The target is an integrase catalytic subunit from Halobacteria, possibly a single domain of it. The site spans helices and adjoining loops, with both charged and aromatic side chains.

Target sequence: MRPADVHERKTLVRPIRTLRVLRTAKPSRVAVDETAVKINGEWSWLYAAIDIETKLILDIALFGRHGTDPAAAFLHQLKEKHDLSEAMSLVDQFGYRTALSRLGLSGQVNYTERNLIEKWFHTLKMRIDRFHNSWVGSRSSVREWLEQFMHYYNHQRPHQALDGKTPIEKVQN

Starting nanobody (VHH): DVQLQASGGGSVQAGGSLRLSCVASQNIFGFFAMGWYRQVPGSQRERVALIEDDDADYAGSVEGRFTISRDNAKNSIYLQMNNLKPEDSAVYYCRAYGLGEYWGQGTQVTVSS

Here is the predicted structure of the unmutated complex.
């Protein structure tokens, strides 16, 4: 356990082996964005992609830097996990165009259909700040927390907008 | 070890109101979300309401009549149930979403015609 051996922290960082692995999806519209978070006094950059129609979190990644190279790396790993052949990536700035072009992916600057990812980032930043303030965290411990949050959101959180289904239930057929 | 204690159930005439409470044994900031489910004998538990931070989500059958709320200082969530109908009769359970699955003991709600 890093960075401190706090007795009660062991249960918060132990991943559950029975957590479901995210299954391959074929989204049509994907919100992609990044935000800065401060972890243990150092800036880190959280990248996320969400299928707007199913609310499925397609991936989350935490980098030590930002820019075209991390964006391309994130989009590359997203492409490896999911079928993006017909996807439109909805981004909030032109900086993503280079990364999308390098990977042969379609993209569009879109400000009106991104409320889900913006609200989602607001929630995550608040929770990462609370997590950090509770004890000194690391990028590794934040990554473990993000994996557990992604499992909760995709597999456990029902949405009335999805007729009471979870995002993974909406995708599966 | 997380414990959730639900209370506030009882018997009420149709059209009446009840307020359910659920108190957690630890700080609820650590949960991803909390919510209410209900169960009629012989059926699976169904989601009634969920609160994630300040955002609430409701089953269609209760939207407009039920309100979920949270009080972080009291480690509690609440379910205000207005305009109750006989079909709302069930055992109501609170649930927390965290690293594990956490359920409270149920509280019975009975709505008479």
């Amino acid at each position: 356990m890093r960075p401190a051996d706090v007795h009660e922290r062991k249960t918060l960082v132990r991943p559950i082996r029975t957590l479901r692995v995210l299954r391959t999806a074929k989204p049509s519209r994907v919100a992609v964005d990044e935000t800065a978070v401060k972890i243990n006094g150092e800036w880190s950059w959280l990248y996320a992609a969400i299928d707007i129609e199913t609310k499925l979190i397609l991936d989350i990644a935490l980098f030590g830097r930002h820019g075209t190279d991390p964006a391309a790396a994130f989009l590359h790993q997203l492409k490896e996990k999911h079928d993006l052949s017909e996807a439109m990536s909805l981004v909030d700035q032109f900086g993503y165009r280079t990364a999308l072009s390098r990977l042969g992916l379609s993209g569009q600057v879109n400000y009106t259909e991104r409320n889900l990812i913006e609200k989602w980032f607001h929630t995550l930043k608040m929770r990462i700040d609370r997590f950090h303030n509770s004890w000194v965290g690391s990028r590794s411990s934040v990554r473990e927390w993000l994996e557990q949050f992604m499992h909760y959101y995709n597999h456990q959180r029902p949405h009335q907008a999805l007729d009471g289904k979870t995002p993974i239930e909406k995708v599966q057929n | 070890d997380v414990q959730l204690q639900a209370s506030g159930g009882g018997s009420v005439q149709a059209g009446g109101s009840l307020r359910l409470s659920c108190v957690a044994s630890q700080n609820i900031f650590g949960f991803f979300a909390m919510g209410w489910y209900r169960q009629v004998p012989g059926s699976q538990r169904e989601r009634v309401a969920l609160i994630e931070d300040d955002d609430a989500d409701y089953a269609g059958s209760v939207e407009g009549r039920f309100t979920i709320s949270r009080d972080n200082a009291k480690n509690s969530i609440y379910l205000q149930m207005n305009n109750l109908k006989p079909e709302d009769s069930a055992v109501y359970y609170c649930r927390a979403y965290g690293l594990g699955e956490y359920w409270g003991q149920g509280t019975q709600v009975t709505v008479s015609s």

Numbering is sequential along each chain rather than following an antibody scheme. Edits are always in the nanobody, and residues numbered above 113 are always the target's. Each round is compared with the incumbent, the best design so far. All structures and binding outcomes here are predictions, with no measured affinities behind them.

## Round 1

Q: What do G30->S in CDR1 and L99->Y in CDR3 do?

A: They are predicted to improve binding and are kept. L99 touched target Q148, while the larger tyrosine also reaches target W145 and H7. Position 30 has no lasting contact either way. Broader packing may explain the gain, though neither edit is tested alone.

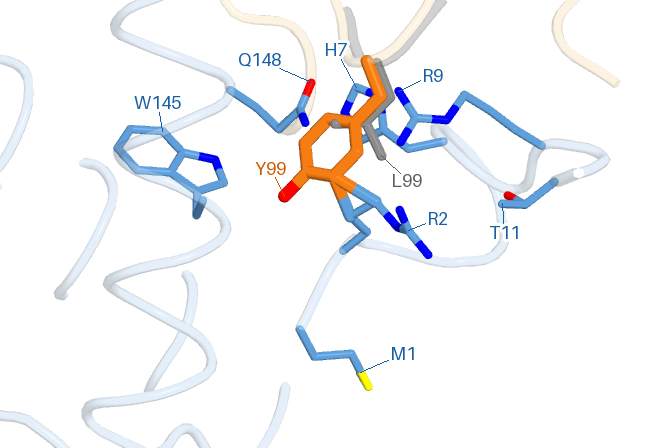
L99->Y near target H7, W145 and Q148, with the old side chain gray, the new one orange and target residues blue. Dashes in these pictures mark polar contacts in a single prediction; the text follows the consensus of the predictions, so the two can differ.

## Round 2

Q: How do L50->D in CDR2 and Y102->F in CDR3 fare?

A: The calculation strongly disfavors them, and the incumbent stays. L50 lay against target R157 and P158, while Y102 only grazed target H7. The variant has no reliable placement, so harm from swapping a nonpolar contact for a charge is only a guess.

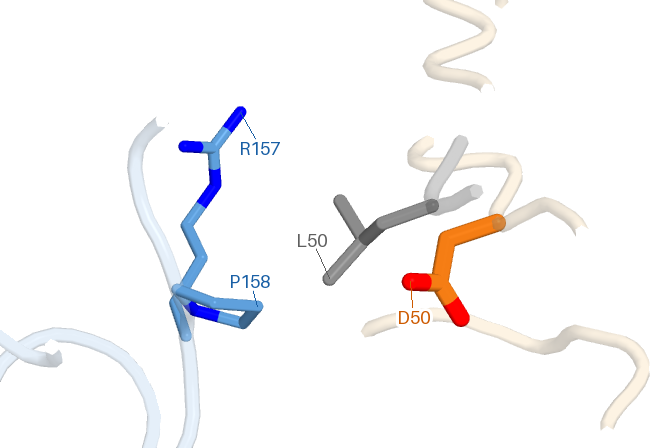
L50->D beside target R157 and P158.

## Round 3

Q: What follows from N27->W in CDR1 with Y97->R in CDR3?

A: Binding is predicted to diminish sharply, so both are dropped. N27 had no regular partner, but Y97 rested against target Y152 and Q156. No dependable complex emerges, possibly because arginine replaces that ring with positive charge near an already basic site.

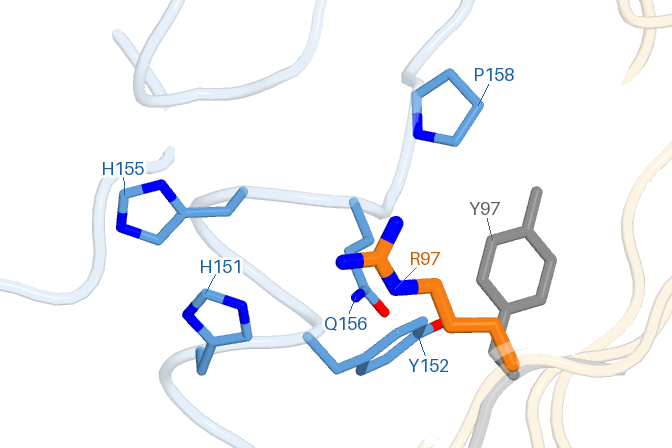
Y97->R, laid onto the earlier pose, near target Y152 and Q156.

## Round 4

Q: Does D57->Y in CDR2 help?

A: It is predicted to impair binding and is not kept. D57 formed a salt bridge with target R157, touched H159 and Q160, and hydrogen-bonded to the Q160 backbone. Tyrosine hydrogen-bonds to R157 and lies against it and P158. The nanobody moves, losing its L50 contacts and the salt bridge from its D55 to target K119. The new packing apparently cannot repay these losses.

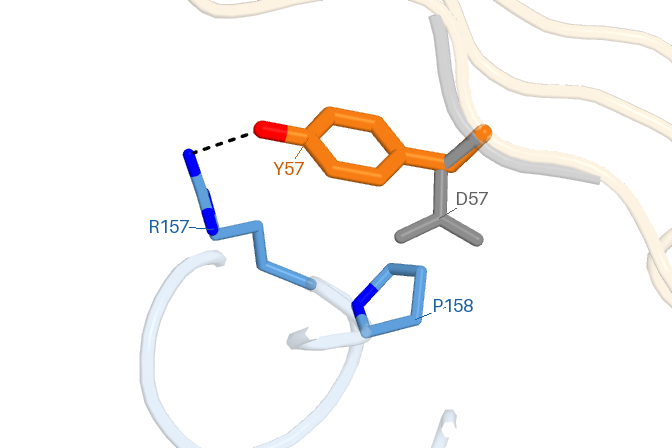
D57->Y near target R157 and P158, with the old binder laid onto the new pose.

## Round 5

Q: What about Y97->V in CDR3?

A: This edit is heavily disfavored by the calculation and discarded. Valine still touches target Y152 but no longer reaches Q156, and the nanobody's L50 loses target P158. A short, branched side chain probably covers too little of this surface.

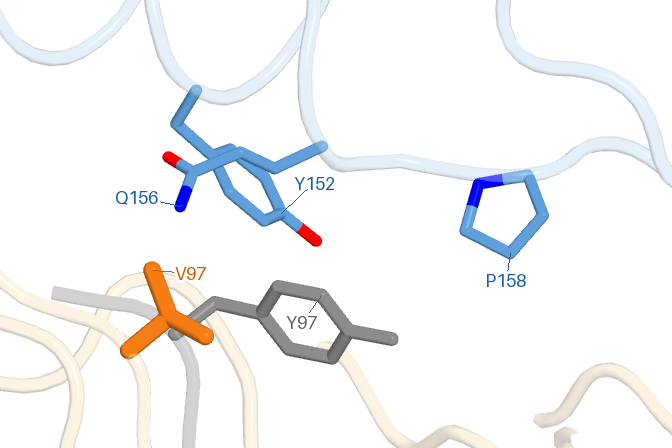
Y97->V beside target Y152, Q156 and P158.

## Round 6

Q: How does CDR1 respond to N27->D and F32->T?

A: The pair is predicted to impair binding severely, leaving the incumbent in place. N27 made no lasting contact, whereas F32 nestled among target W145, Q148, F149 and Y152. The variant cannot be placed reliably, plausibly because threonine underfills this aromatic pocket.

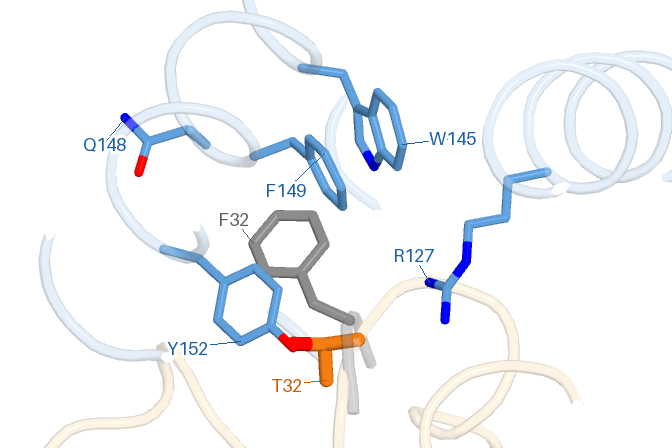
F32->T, laid onto the earlier pose, among target W145, Q148, F149 and Y152.

## Round 7

Q: What happens with F29->Q in CDR1 and E52->D in CDR2?

A: Together they are predicted to boost binding and join the incumbent. Q29 keeps the old contact with target R130 and adds a backbone hydrogen bond. The shorter D52 retains the hydrogen bond to target Y152 and the salt bridge to R157. As the nanobody resettles, its D57 loses the R157 salt bridge and Q160 hydrogen bond. Either edit could account for the gain.

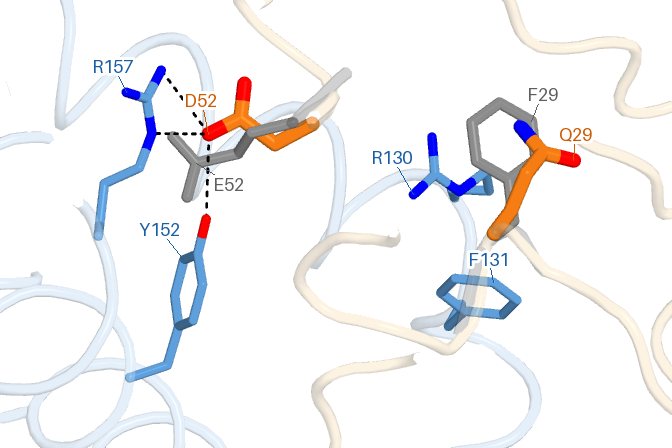
F29->Q and E52->D near target R130, Y152 and R157, with the old binder laid onto the new pose.

## Round 8

Q: How do D53->T in CDR2 and E101->F in CDR3 compare?

A: A steep fall in binding is predicted, and neither is kept. D53 touched target M126 and formed salt bridges with R127 and R130, while E101 had no consistent partner. No trustworthy pose results, but neutral threonine could not preserve those charge pairs.

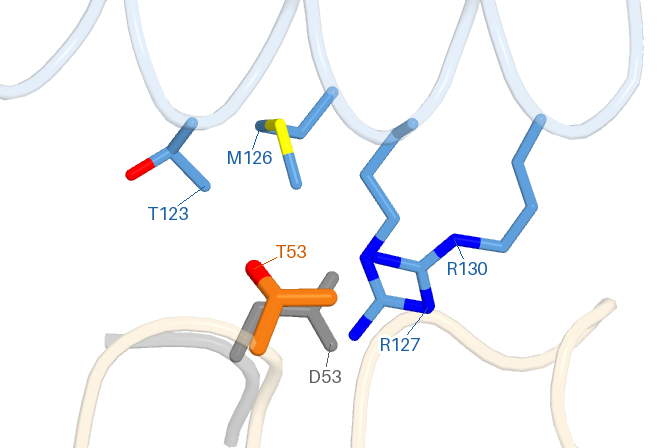
D53->T near target M126, R127 and R130.

## Round 9

Q: What do L50->V and D53->E, both in CDR2, achieve?

A: The calculation disfavors them by a wide margin, so the incumbent stands. V50 adds target P158 to the existing R157 contact. E53 pairs with target R130 but loses R127 and M126, and the nanobody's D52 loses its hydrogen bond to Y152. Although the nanobody's D57 regains its R157 salt bridge, its D55 loses one. Side-chain length may matter here as well as charge.

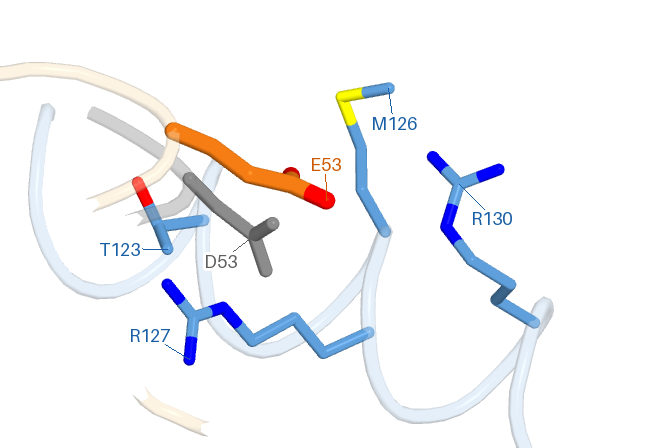
D53->E near target M126, R127 and R130.

## Round 10

Q: What is the effect of F32->Y in CDR1?

A: It is predicted to diminish binding greatly and is dropped. Tyrosine keeps the same pocket neighbors and hydrogen-bonds to the backbone of target W145. However, the nanobody shifts, losing the backbone hydrogen bond from position 32 to target R127 and the contact between its L50 and R157. The pocket seems to accommodate the added hydroxyl poorly.

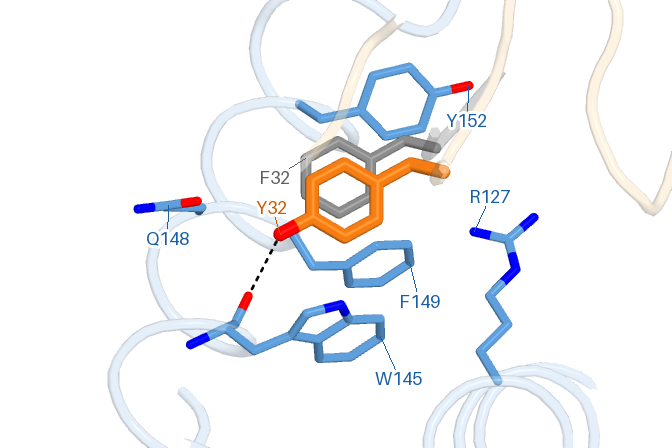
F32->Y among target R127, W145, F149 and Y152.

## Round 11

Q: Where do F31->Y in CDR1 and R95->S in CDR3 lead?

A: Binding is predicted to diminish, and both are set aside. F31 only brushed target R127, as R95 did Q156, and neither replacement holds a contact. The nanobody repositions, and its E101 gains a hydrogen bond to Q156. These small changes do not explain the decline.

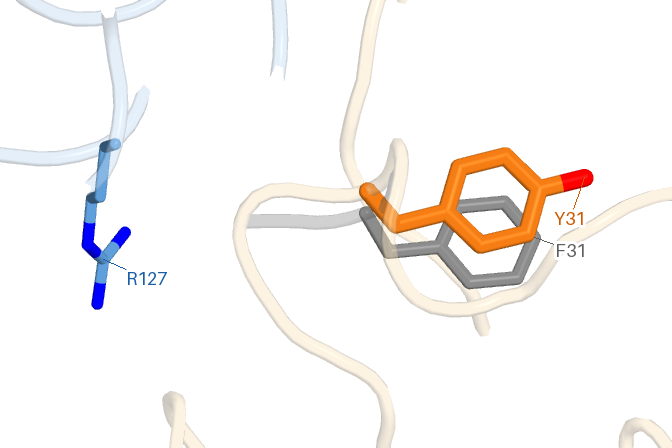
F31->Y near target R127.

## Round 12

Q: What comes of F32->G in CDR1 with D53->A in CDR2?

A: The pair is strongly disfavored by the calculation and discarded. It removes both the ring in the target's aromatic pocket and the acid paired with target R127 and R130. No credible complex is found, and either loss might be responsible.

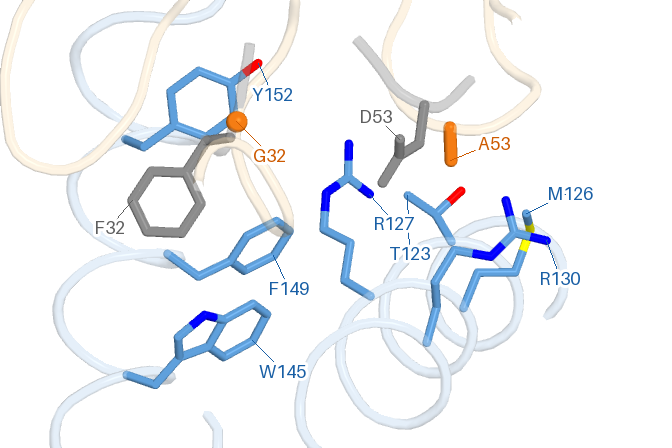
F32->G and D53->A near target R127, R130, W145 and Y152.

## Round 13

Q: How do Q29->Y in CDR1 and E101->S in CDR3 perform?

A: They are predicted to impair binding markedly, so the incumbent remains. Y29 loses the packing and backbone hydrogen bond with target R130, while position 101 stays unengaged. The nanobody also moves, separating its Y99 from target Q148. The lost R130 contact is a plausible cause.

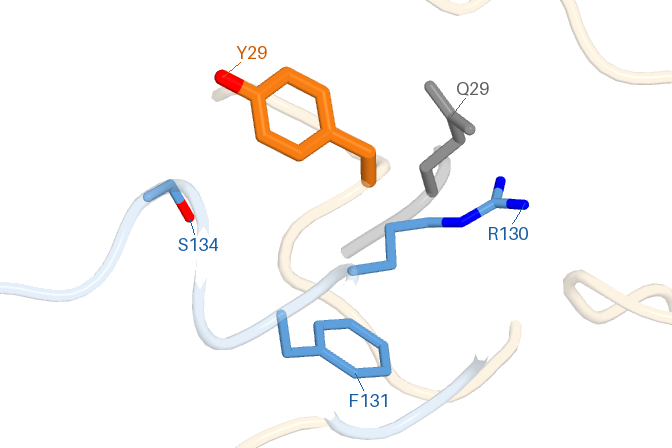
Q29->Y near target R130 and F131.

## Round 14

Q: What does F32->Y in CDR1 do alongside Y99->K in CDR3?

A: Predicted binding diminishes substantially, and neither edit stays. In a shifted pose, Y32 hydrogen-bonds to target W145 and this time keeps the backbone bond to R127. K99 trades ring packing against W145 and Q148 for a backbone hydrogen bond to Q148. Since F32->Y fares poorly alone, lysine's share is unclear.

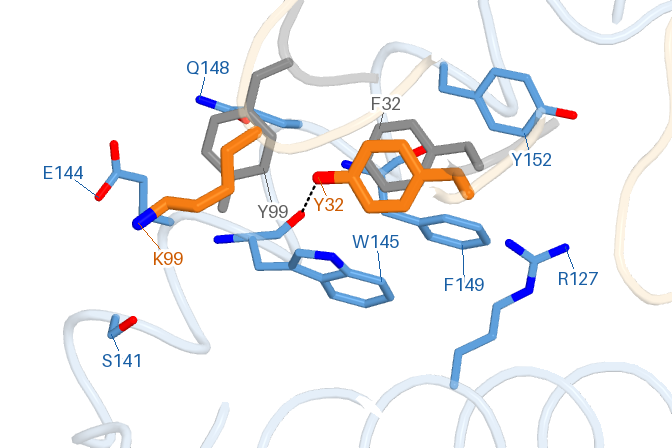
F32->Y and Y99->K near target R127, W145, Q148 and Y152.

## Round 15

Q: Do E101->Y and Y102->L in CDR3 make a difference?

A: The calculation disfavors them, and they are not kept. Neither original residue had a lasting contact. As the pose adjusts, Y101 touches and hydrogen-bonds to target Q156, the nanobody's Y99 reaches target F131, and L102 remains unengaged. These added contacts leave the decline unexplained.

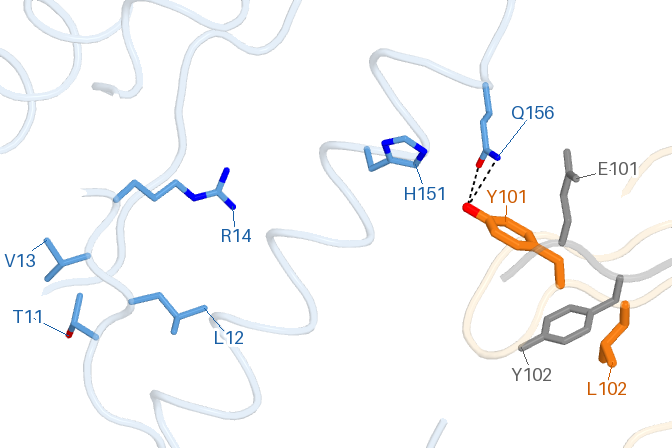
E101->Y and Y102->L near target H151 and Q156.

## Round 16

Q: What results from D52->R in CDR2?

A: It is predicted to impair binding severely and is dropped. The hydrogen bond to target Y152 and salt bridge to R157 vanish, leaving a positive charge close to R157. Repulsion probably drives the accompanying movement, in which the nanobody's L50 loses R157 and its Y99 leaves target Q148 for W135.

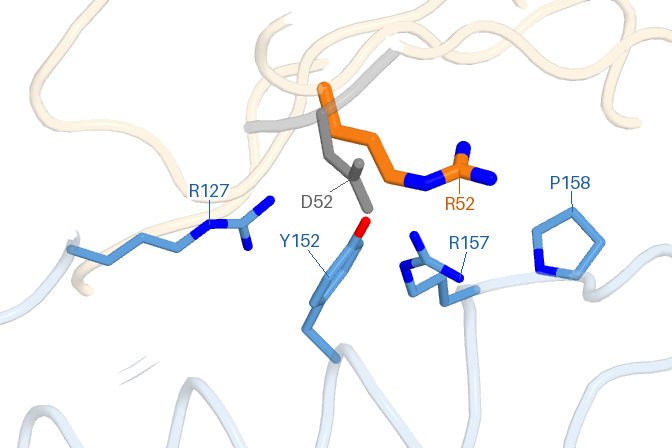
D52->R beside target Y152 and R157.

## Round 17

Q: How about D52->N in CDR2 with Y97->F in CDR3?

A: The calculation strongly disfavors the pair, and the incumbent holds. Asparagine removes the charge that paired with target R157, while phenylalanine removes the hydroxyl from the ring beside Y152 and Q156. With no reliable pose, their effects cannot be separated.

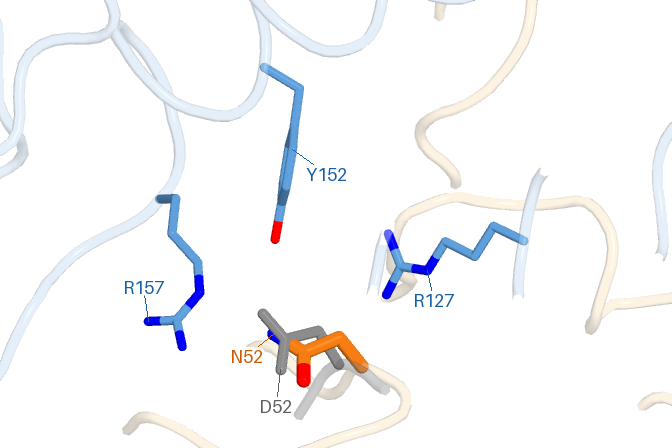
D52->N near target Y152 and R157.

## Round 18

Q: What does D57->Y in CDR2 do on the current incumbent?

A: It is predicted to improve binding and is kept. Here D57 merely touched target P158, while tyrosine covers P158 and G164, although the nanobody's L50 loses R157. Unlike in round 4, the aspartate has no salt bridge or hydrogen bond to surrender, which probably explains the reversal.

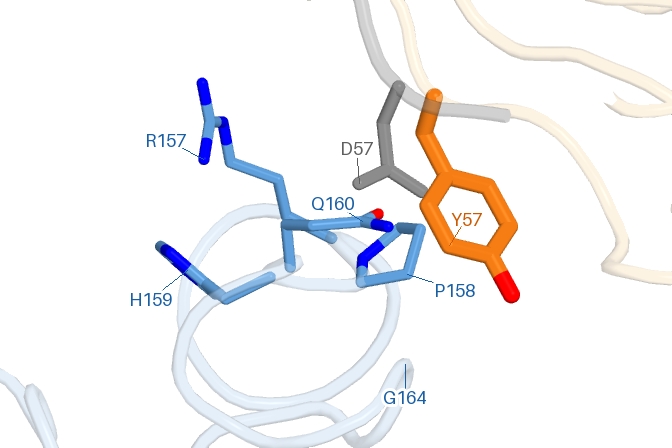
D57->Y beside target P158 and G164.

## The final design

The overall best carries F29->Q, G30->S, E52->D, D57->Y and L99->Y. It is predicted to bind far better than the start, with a confidently modelled interface.

Final sequence: DVQLQASGGGSVQAGGSLRLSCVASQNIQSFFAMGWYRQVPGSQRERVALIDDDDAYYAGSVEGRFTISRDNAKNSIYLQMNNLKPEDSAVYYCRAYGYGEYWGQGTQVTVSS

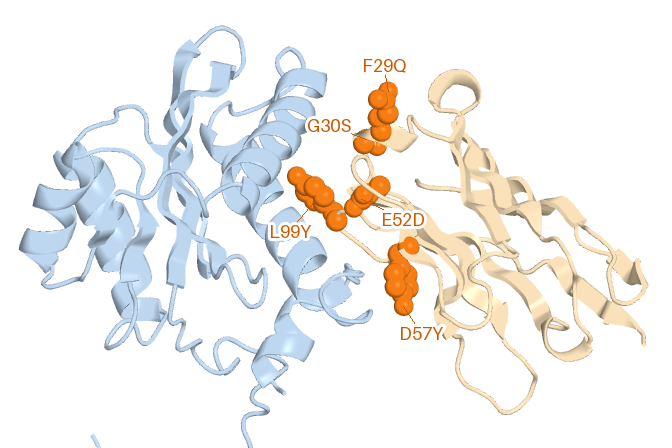
The final complex, with the target pale blue, the binder pale orange and side chains that differ from the start as orange spheres.

## What this target wants

The predictions favor aromatic packing on the helices. Nanobody F32 fills the pocket of target W145, Q148, F149 and Y152, flanked by nanobody Y97 against Y152 and Q156 and nanobody Y99 against E144, W145 and Q148.

They also favor short acids facing the target's arginines. Nanobody D52 and D55 pair with R157, and nanobody D53 pairs with R127 and R130. Nanobody Q29 adds a backbone hydrogen bond to R130. Tyrosine at nanobody position 57 suits the P158 and G164 loop, apparently only once the aspartate there has lost its polar bonds.

The clearest things to avoid in the nanobody are a hydroxyl on the ring at 32, a small residue such as valine at 97, and positive charge at 52. Paired edits also caution against shrinking 32, neutralizing 52 or 53, or lengthening 53. Added contacts alone do not guarantee better predicted binding.